# A nanobody against an HTH gntR-type domain-containing protein

The target is an HTH gntR-type domain-containing protein from Eubacteriales.

Target sequence: MMNWAIDTKERLYQKLADEIFFRVLHGEFPPGSKLPSRTVLIKEANTSQDTLRKALVQLTVQKVLFKTRQGVYVTSDEQVLKKVRQQYIERTISKCQSALKKVNCEANIQIENEFE

Starting nanobody, numbered sequentially: QVQLVESGGGSVQAGGSLRLSCAASGNTLSNYVVGWFRQAPGKEREGVAALKADLRISYYADSVKGRFTVSLDNAKNTVYLQMNSLKPEDTALYYCAAIDSSRSSGNYHQRGFDYWGQGTQVTVSA

A model of the two together, with the target as the first chain:
Amino acid sequence: MMNWAIDTKERLYQKLADEIFFRVLHGEFPPGSKLPSRTVLIKEANTSQDTLRKALVQLTVQKVLFKTRQGVYVTSDEQVLKKVRQQYIERTISKCQSALKKVNCEANIQIENEFE
Amino acid sequence: QVQLVESGGGSVQAGGSLRLSCAASGNTLSNYVVGWFRQAPGKEREGVAALKADLRISYYADSVKGRFTVSLDNAKNTVYLQMNSLKPEDTALYYCAAIDSSRSSGNYHQRGFDYWGQGTQVTVSA
Repeated sequence: MMNWAIDTKERLYQKLADEIFFRVLHGEFPPGSKLPSRTVLIKEANTSQDTLRKALVQLTVQKVLFKTRQGVYVTSDEQVLKKVRQQYIERTISKCQSALKKVNCEANIQIENEFE
Repeated sequence: QVQLVESGGGSVQAGGSLRLSCAASGNTLSNYVVGWFRQAPGKEREGVAALKADLRISYYADSVKGRFTVSLDNAKNTVYLQMNSLKPEDTALYYCAAIDSSRSSGNYHQRGFDYWGQGTQVTVSA
């Protein structure tokens, strides 16, 4: 008798962190700019203060965002953005490969990103 | 600890093909990101292709996209670089390199790779 582990929850803050990161990549939050206030982000993203706090912590650890006395800013470092983009790609593919493995399927994925 | 040995280099005319091998000992390559790098005379070393075996992901430089293919043979603990439609500008010393997949942080720049082979020469004549 095995105990089945069914994970029906995803971390909301991870989804929110991703959404903020996409807006950075797409220029809605330009490099070097000040991020909107927490109050504004909570309203626009229809999220809780706790969820936003966790999302901003993750993005700060990843160096996508950094805190100053004047507020939270978006990095201008293109290498940071390339690294976090790469991590998102691989995390997404890892979920896909895990799902395929459950049905005994394998896939080989080629990425057409620049490789230096 | 892993030791890498490249082989399969040689001379070929433009349009030809070669397959390079990167044989590993000391650890299984399925736990590594394996990269191929090349250095032409008077130029800086550049990335060619990489394979993250645990996720079955391969990456290619724009200059070799569609012509080169990287693959792993687990039974032989060997990574291959199949090079097709070779051009004179592909002439270089080719290196394989590896970094433990658990230490990989994304951006696969040559400075991030811990283990390197000695290189194998590829010469493509017009």

All structures and binding effects here are model predictions, so experiments might show something different.

## CDR2 between the target's helix and strand

Step 1 is A50M/I57L/S105W. In the nanobody's CDR2, A50 rests on target F115, and I57 on target E90, I93 and I111. In CDR3, the S105 backbone hydrogen-bonds to target Q87. One would expect this variant to bind about as tightly as the starting design, which remains the current lead. M50 still meets F115, L57 trades E90 for target I109, and W105 loses the Q87 bond. Gains and losses may cancel.

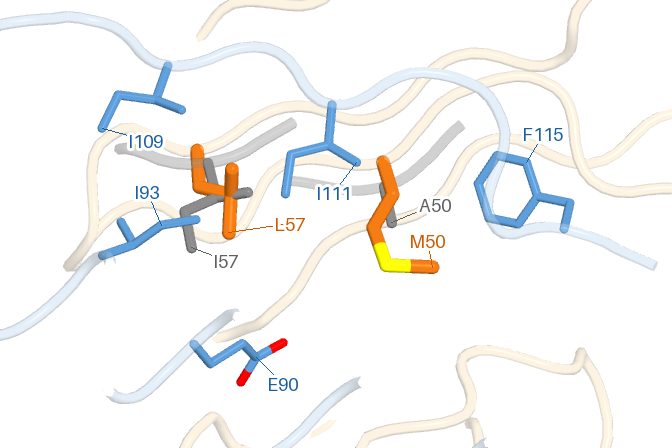
I57L and A50M near target E90, I93, I109, I111 and F115, with old side chains gray, new ones orange and target residues blue. Here and below, any dashes link polar atoms that lie close in one sampled model; a bond that most other predictions lack is treated as absent in the text.

Step 2 is I57L/Y59L/S105N. Positions 57 and 105 begin as before, while nanobody Y59 hydrogen-bonds to target Q86 and E90 and lies against Q86 and I111. Predicted binding improves, and this becomes the current lead. L57 adds target I109 to its partners, L59 covers target I111 and N113, and N105 keeps the Q87 bond. Nanobody K65 also gains a salt bridge to target E112. Better hydrophobic packing may outweigh the lost tyrosine bonds, though no single swap can take credit.

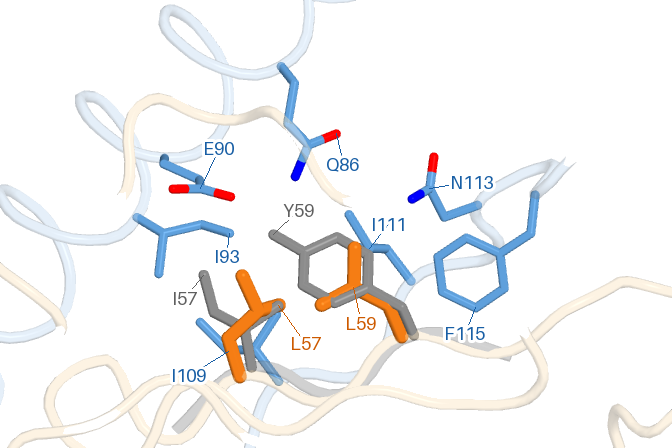
I57L and Y59L beside target Q86, E90, I93, I109, I111, N113 and F115.

Step 3 is K52N/S58H. Nanobody K52 only grazes target E90, while S58 pairs backbone to backbone with I109 and I111 of the target's strand. Against the current lead, the variant loses on predicted affinity. H58 preserves the pairing and adds target N108, and N52 still grazes E90. The contacts do not explain the loss, although removing a positive charge near a glutamate could contribute.

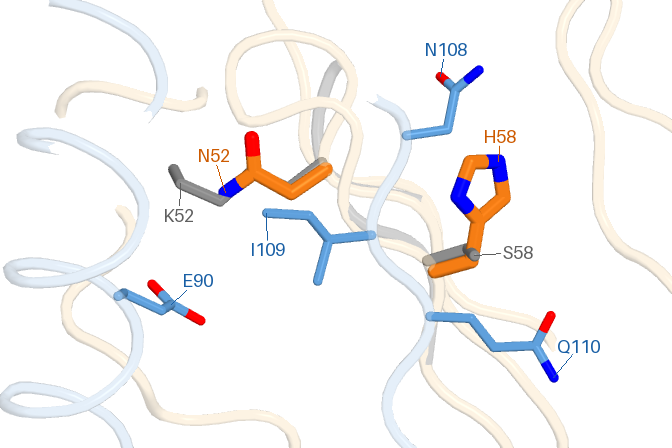
S58H and K52N with target E90, N108, I109 and Q110.

Step 4 is K52N/R56M/G106S. Besides K52, it replaces nanobody G106, which skims target Q86, Q87 and E90, and R56, which forms a salt bridge with target E106 and hydrogen bonds with A107, N108 and I109. One would expect far weaker binding than the current lead's. S106 gains a hydrogen bond to E90, but M56 moves to I109 and I111, abandoning the loop at 106–108. Methionine cannot supply arginine's charge or polar network, a plausible part of the loss.

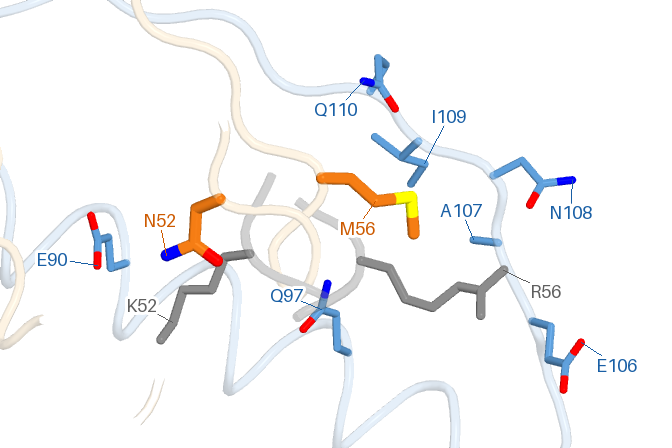
R56M and K52N with target E90, Q97 and residues E106 through Q110.

Step 5 is L57I/N105D/D114E. Nanobody L57 touches target E90, I93, I109 and I111, N105 bonds to target Q87, and nanobody D114 has no steady partner. Computed binding worsens sharply relative to the current lead. I57 retains only I93 and I111, and neither D105 nor E114 holds a contact. Nanobody Y108 also stops packing on target Q86 and E90, suggesting that both CDR2 and CDR3 loosen.

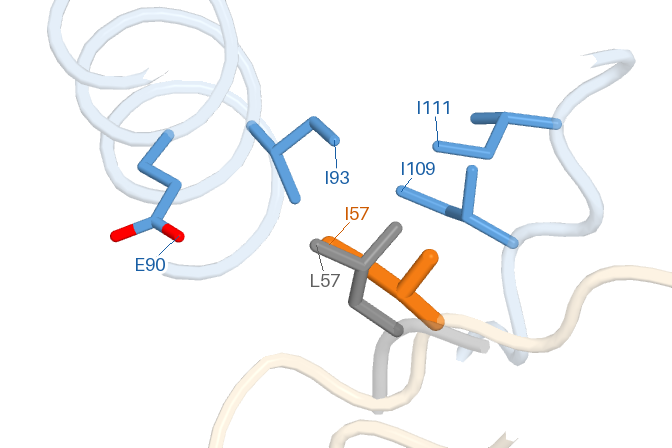
L57I among target E90, I93, I109 and I111.

Step 6 is S58T/L59Y. Nanobody S58 pairs with the target's strand, and L59 lies on target I111 and N113. Against the current lead, the variant loses on predicted affinity. T58 keeps the pairing and Y59 recovers its bonds to target Q86 and E90, but nanobody Y108 loses Q86. The tyrosines may compete for space. Extra hydrogen bonds need not help, since burying polar groups also strips away their water.

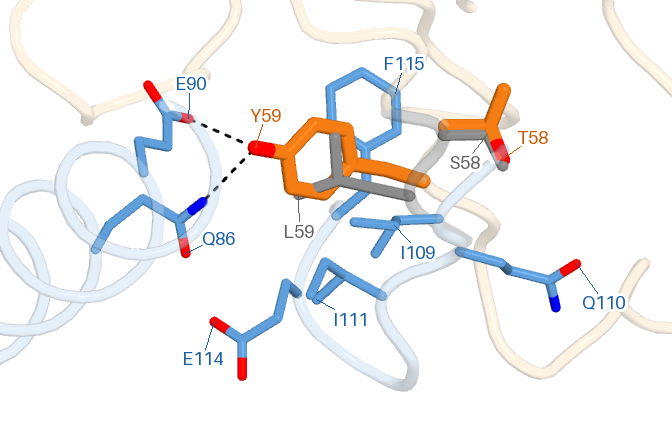
L59Y and S58T near target Q86, E90, I109, Q110, I111 and F115.

Step 7 is S58N/L59V, replacing the same strand-pairing serine and the leucine on target I111 and N113. One would expect this variant to bind far more weakly than the current lead. No reliable bound arrangement emerges, so explanations are tentative. Asparagine is a poor strand former, and valine may be too short to fill leucine's place.

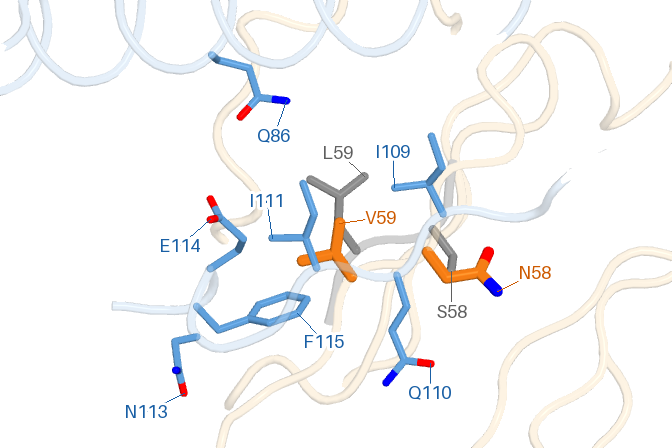
S58N and L59V near target Q86, I109, Q110, I111, N113 and F115.

## The target's helical face and adjoining loop

Step 8 is K52R/N107D. Nanobody K52 barely reaches target E90, and nanobody N107 has no steady partner. Predicted binding improves, and the current lead now carries both swaps. R52 forms a salt bridge with E90, D107 brushes target K83, and nanobody L59 picks up target F115. Arginine's long reach and broad charged tip probably suit the glutamate, though aspartate near a lysine may also help.

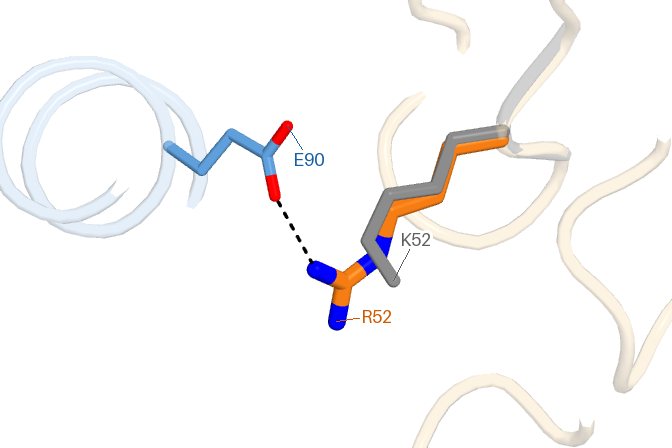
K52R beside target E90.

Step 9 is L55S/S58T. Nanobody L55 leans on target E90 and S94, with its backbone bonded to Q97, while S58 pairs with the strand. Against the current lead, the variant loses heavily on predicted affinity. Its placement on the target is uncertain. T58 preserved the pairing in step 6, so suspicion falls more on serine, which offers little of leucine's nonpolar surface.

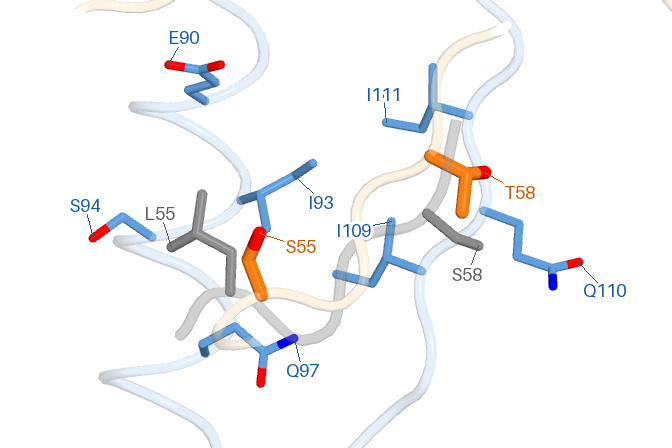
L55S and S58T with target E90, I93, S94, Q97, I109, Q110 and I111.

Step 10 is G106P/Y108P, both in CDR3. G106 skims target K83, Q86, Q87 and E90, while Y108 lies against target Q86 and E90 and hydrogen-bonds to the latter. One would expect much weaker binding than the current lead's. The complex cannot be modelled with confidence. Prolines restrict the backbone and may reshape the loop, and the tyrosine's ring and hydroxyl are gone.

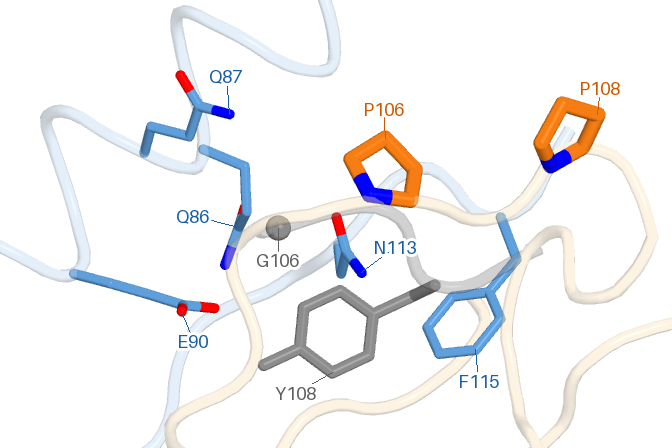
Y108P and G106P laid onto the earlier design's pose, near target Q86, Q87, E90, N113 and F115.

Step 11 is L59N/G106V. Nanobody L59 covers target I111, N113 and F115, and G106 sits near the helix. Computed binding falls far below that of the current lead, with no dependable docking arrangement. Asparagine probably suits the hydrophobic patch poorly. Serine, proline and valine at nanobody 106 all accompany large predicted losses, hinting that glycine's size or flexibility matters, though none is tested alone.

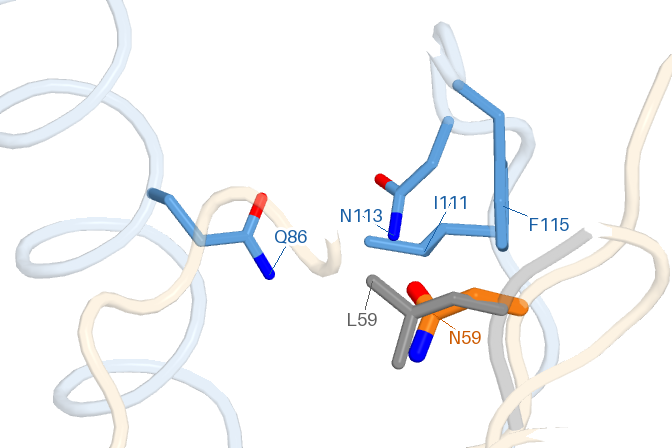
L59N near target Q86, I111, N113 and F115.

Step 12 is R56K/N105W/D107L. Nanobody R56 engages target E106 through I109, N105 bonds to target Q87, and D107 brushes target K83. Against the current lead, the variant loses on predicted affinity. K56 keeps the E106 salt bridge but drops the N108 hydrogen bond. W105 loses the Q87 bond, and L107 meets target K82. Charge alone may not replace arginine's several hydrogen-bond donors, but the CDR3 swaps could equally be responsible.

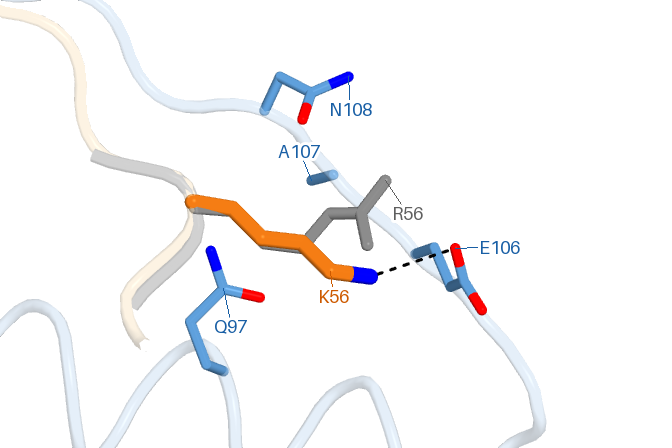
R56K with target Q97, E106, A107 and N108.

Step 13 is L55F/N105S. Nanobody L55 rests on target E90 and S94 and bonds to Q97, while N105 bonds to target Q87. One would expect far weaker binding than the current lead's. No trustworthy placement is found. Serine at 105 made the Q87 bond in the starting design, so the likelier problem is a rigid phenyl ring fitting poorly against the helix.

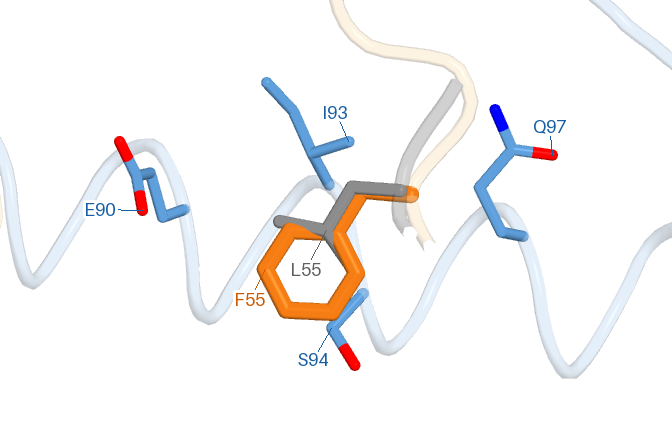
L55F against target E90, I93, S94 and Q97.

Step 14 is L55T/N105L, changing the same leucine beside target E90 and S94 and the asparagine at target Q87. Predicted binding again worsens greatly relative to the current lead, and the bound geometry is unresolved. With smaller polar and larger aromatic replacements both faring badly, position 55 seems to need leucine's shape, although each test includes a second swap.

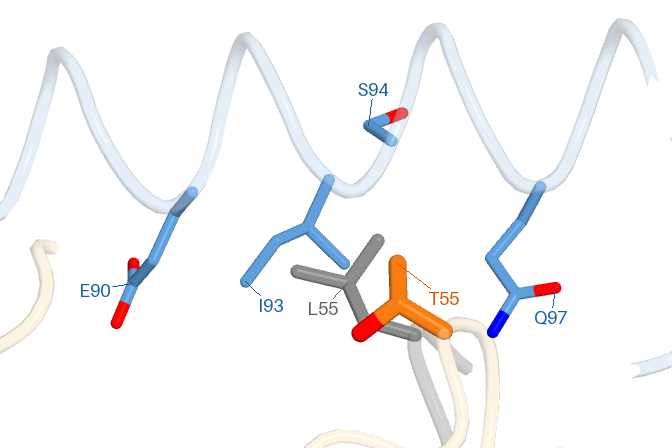
L55T against target E90, I93, S94 and Q97.

## Along the target's strand

Step 15 is S58Y/L59I. Nanobody S58 makes backbone bonds to target I109 and I111, and L59 covers target I111, N113 and F115. Against the current lead, the variant wins on predicted affinity, and both swaps are kept. Y58 preserves the pairing and spreads over target N108 and Q110. I59 holds I111 and F115, and nanobody A50 also packs on F115. Both new residues favor strand geometry, which, together with the ring's added coverage, may explain the gain.

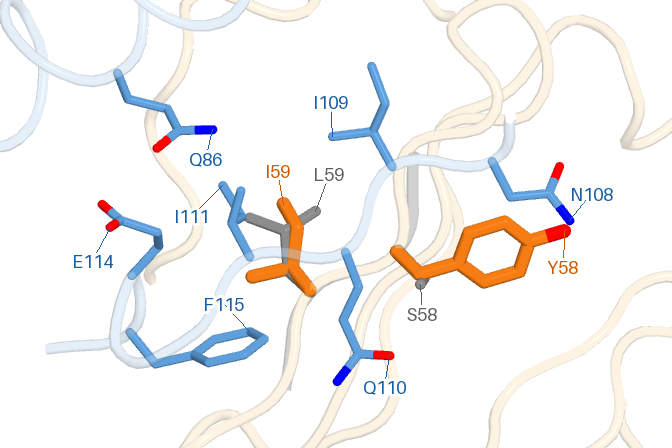
S58Y and L59I near target Q86, N108, I109, Q110, I111 and F115.

## What the target wants from a binder

The best design overall carries K52R/I57L/S58Y/Y59I/S105N/N107D. It is predicted to bind far better than the start, with moderate confidence in the modelled interface.

Final sequence: QVQLVESGGGSVQAGGSLRLSCAASGNTLSNYVVGWFRQAPGKEREGVAALRADLRLYIYADSVKGRFTVSLDNAKNTVYLQMNSLKPEDTALYYCAAIDSSRSNGDYHQRGFDYWGQGTQVTVSA

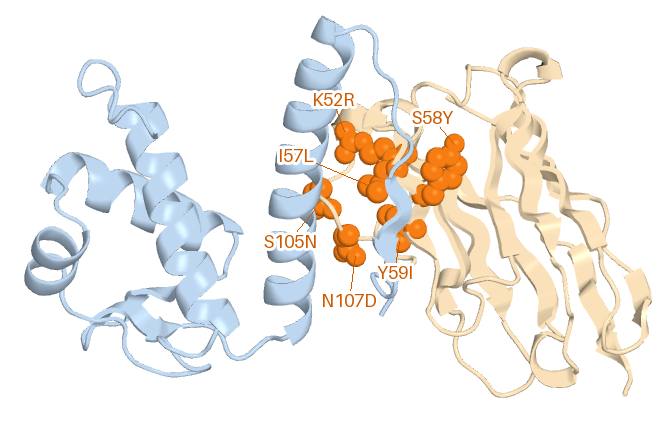
The whole final complex, with the target pale blue, the nanobody pale orange and side chains that differ from the start as orange spheres.

The predictions favor a CDR2 and adjoining framework that pair with the target's backbone at I109, I111 and N113. Nanobody 57 prefers leucine against target I93, I109 and I111. Position 59 suits isoleucine or leucine against target I111 and F115, while tyrosine at 58 covers target N108 and Q110. Around this core, they favor leucine at nanobody 55 and arginines at 52 and 56, facing target E90 and E106 respectively.

In CDR3, the favored combination is N105 bonded to target Q87, glycine at 106, D107 near target K83, and Y108 bonded to target E90. The predictions argue against removing either positive charge in CDR2, replacing L55 or G106, placing prolines in this part of CDR3, or putting a short or polar side chain at 59. Because every step combines swaps, these preferences remain inferences.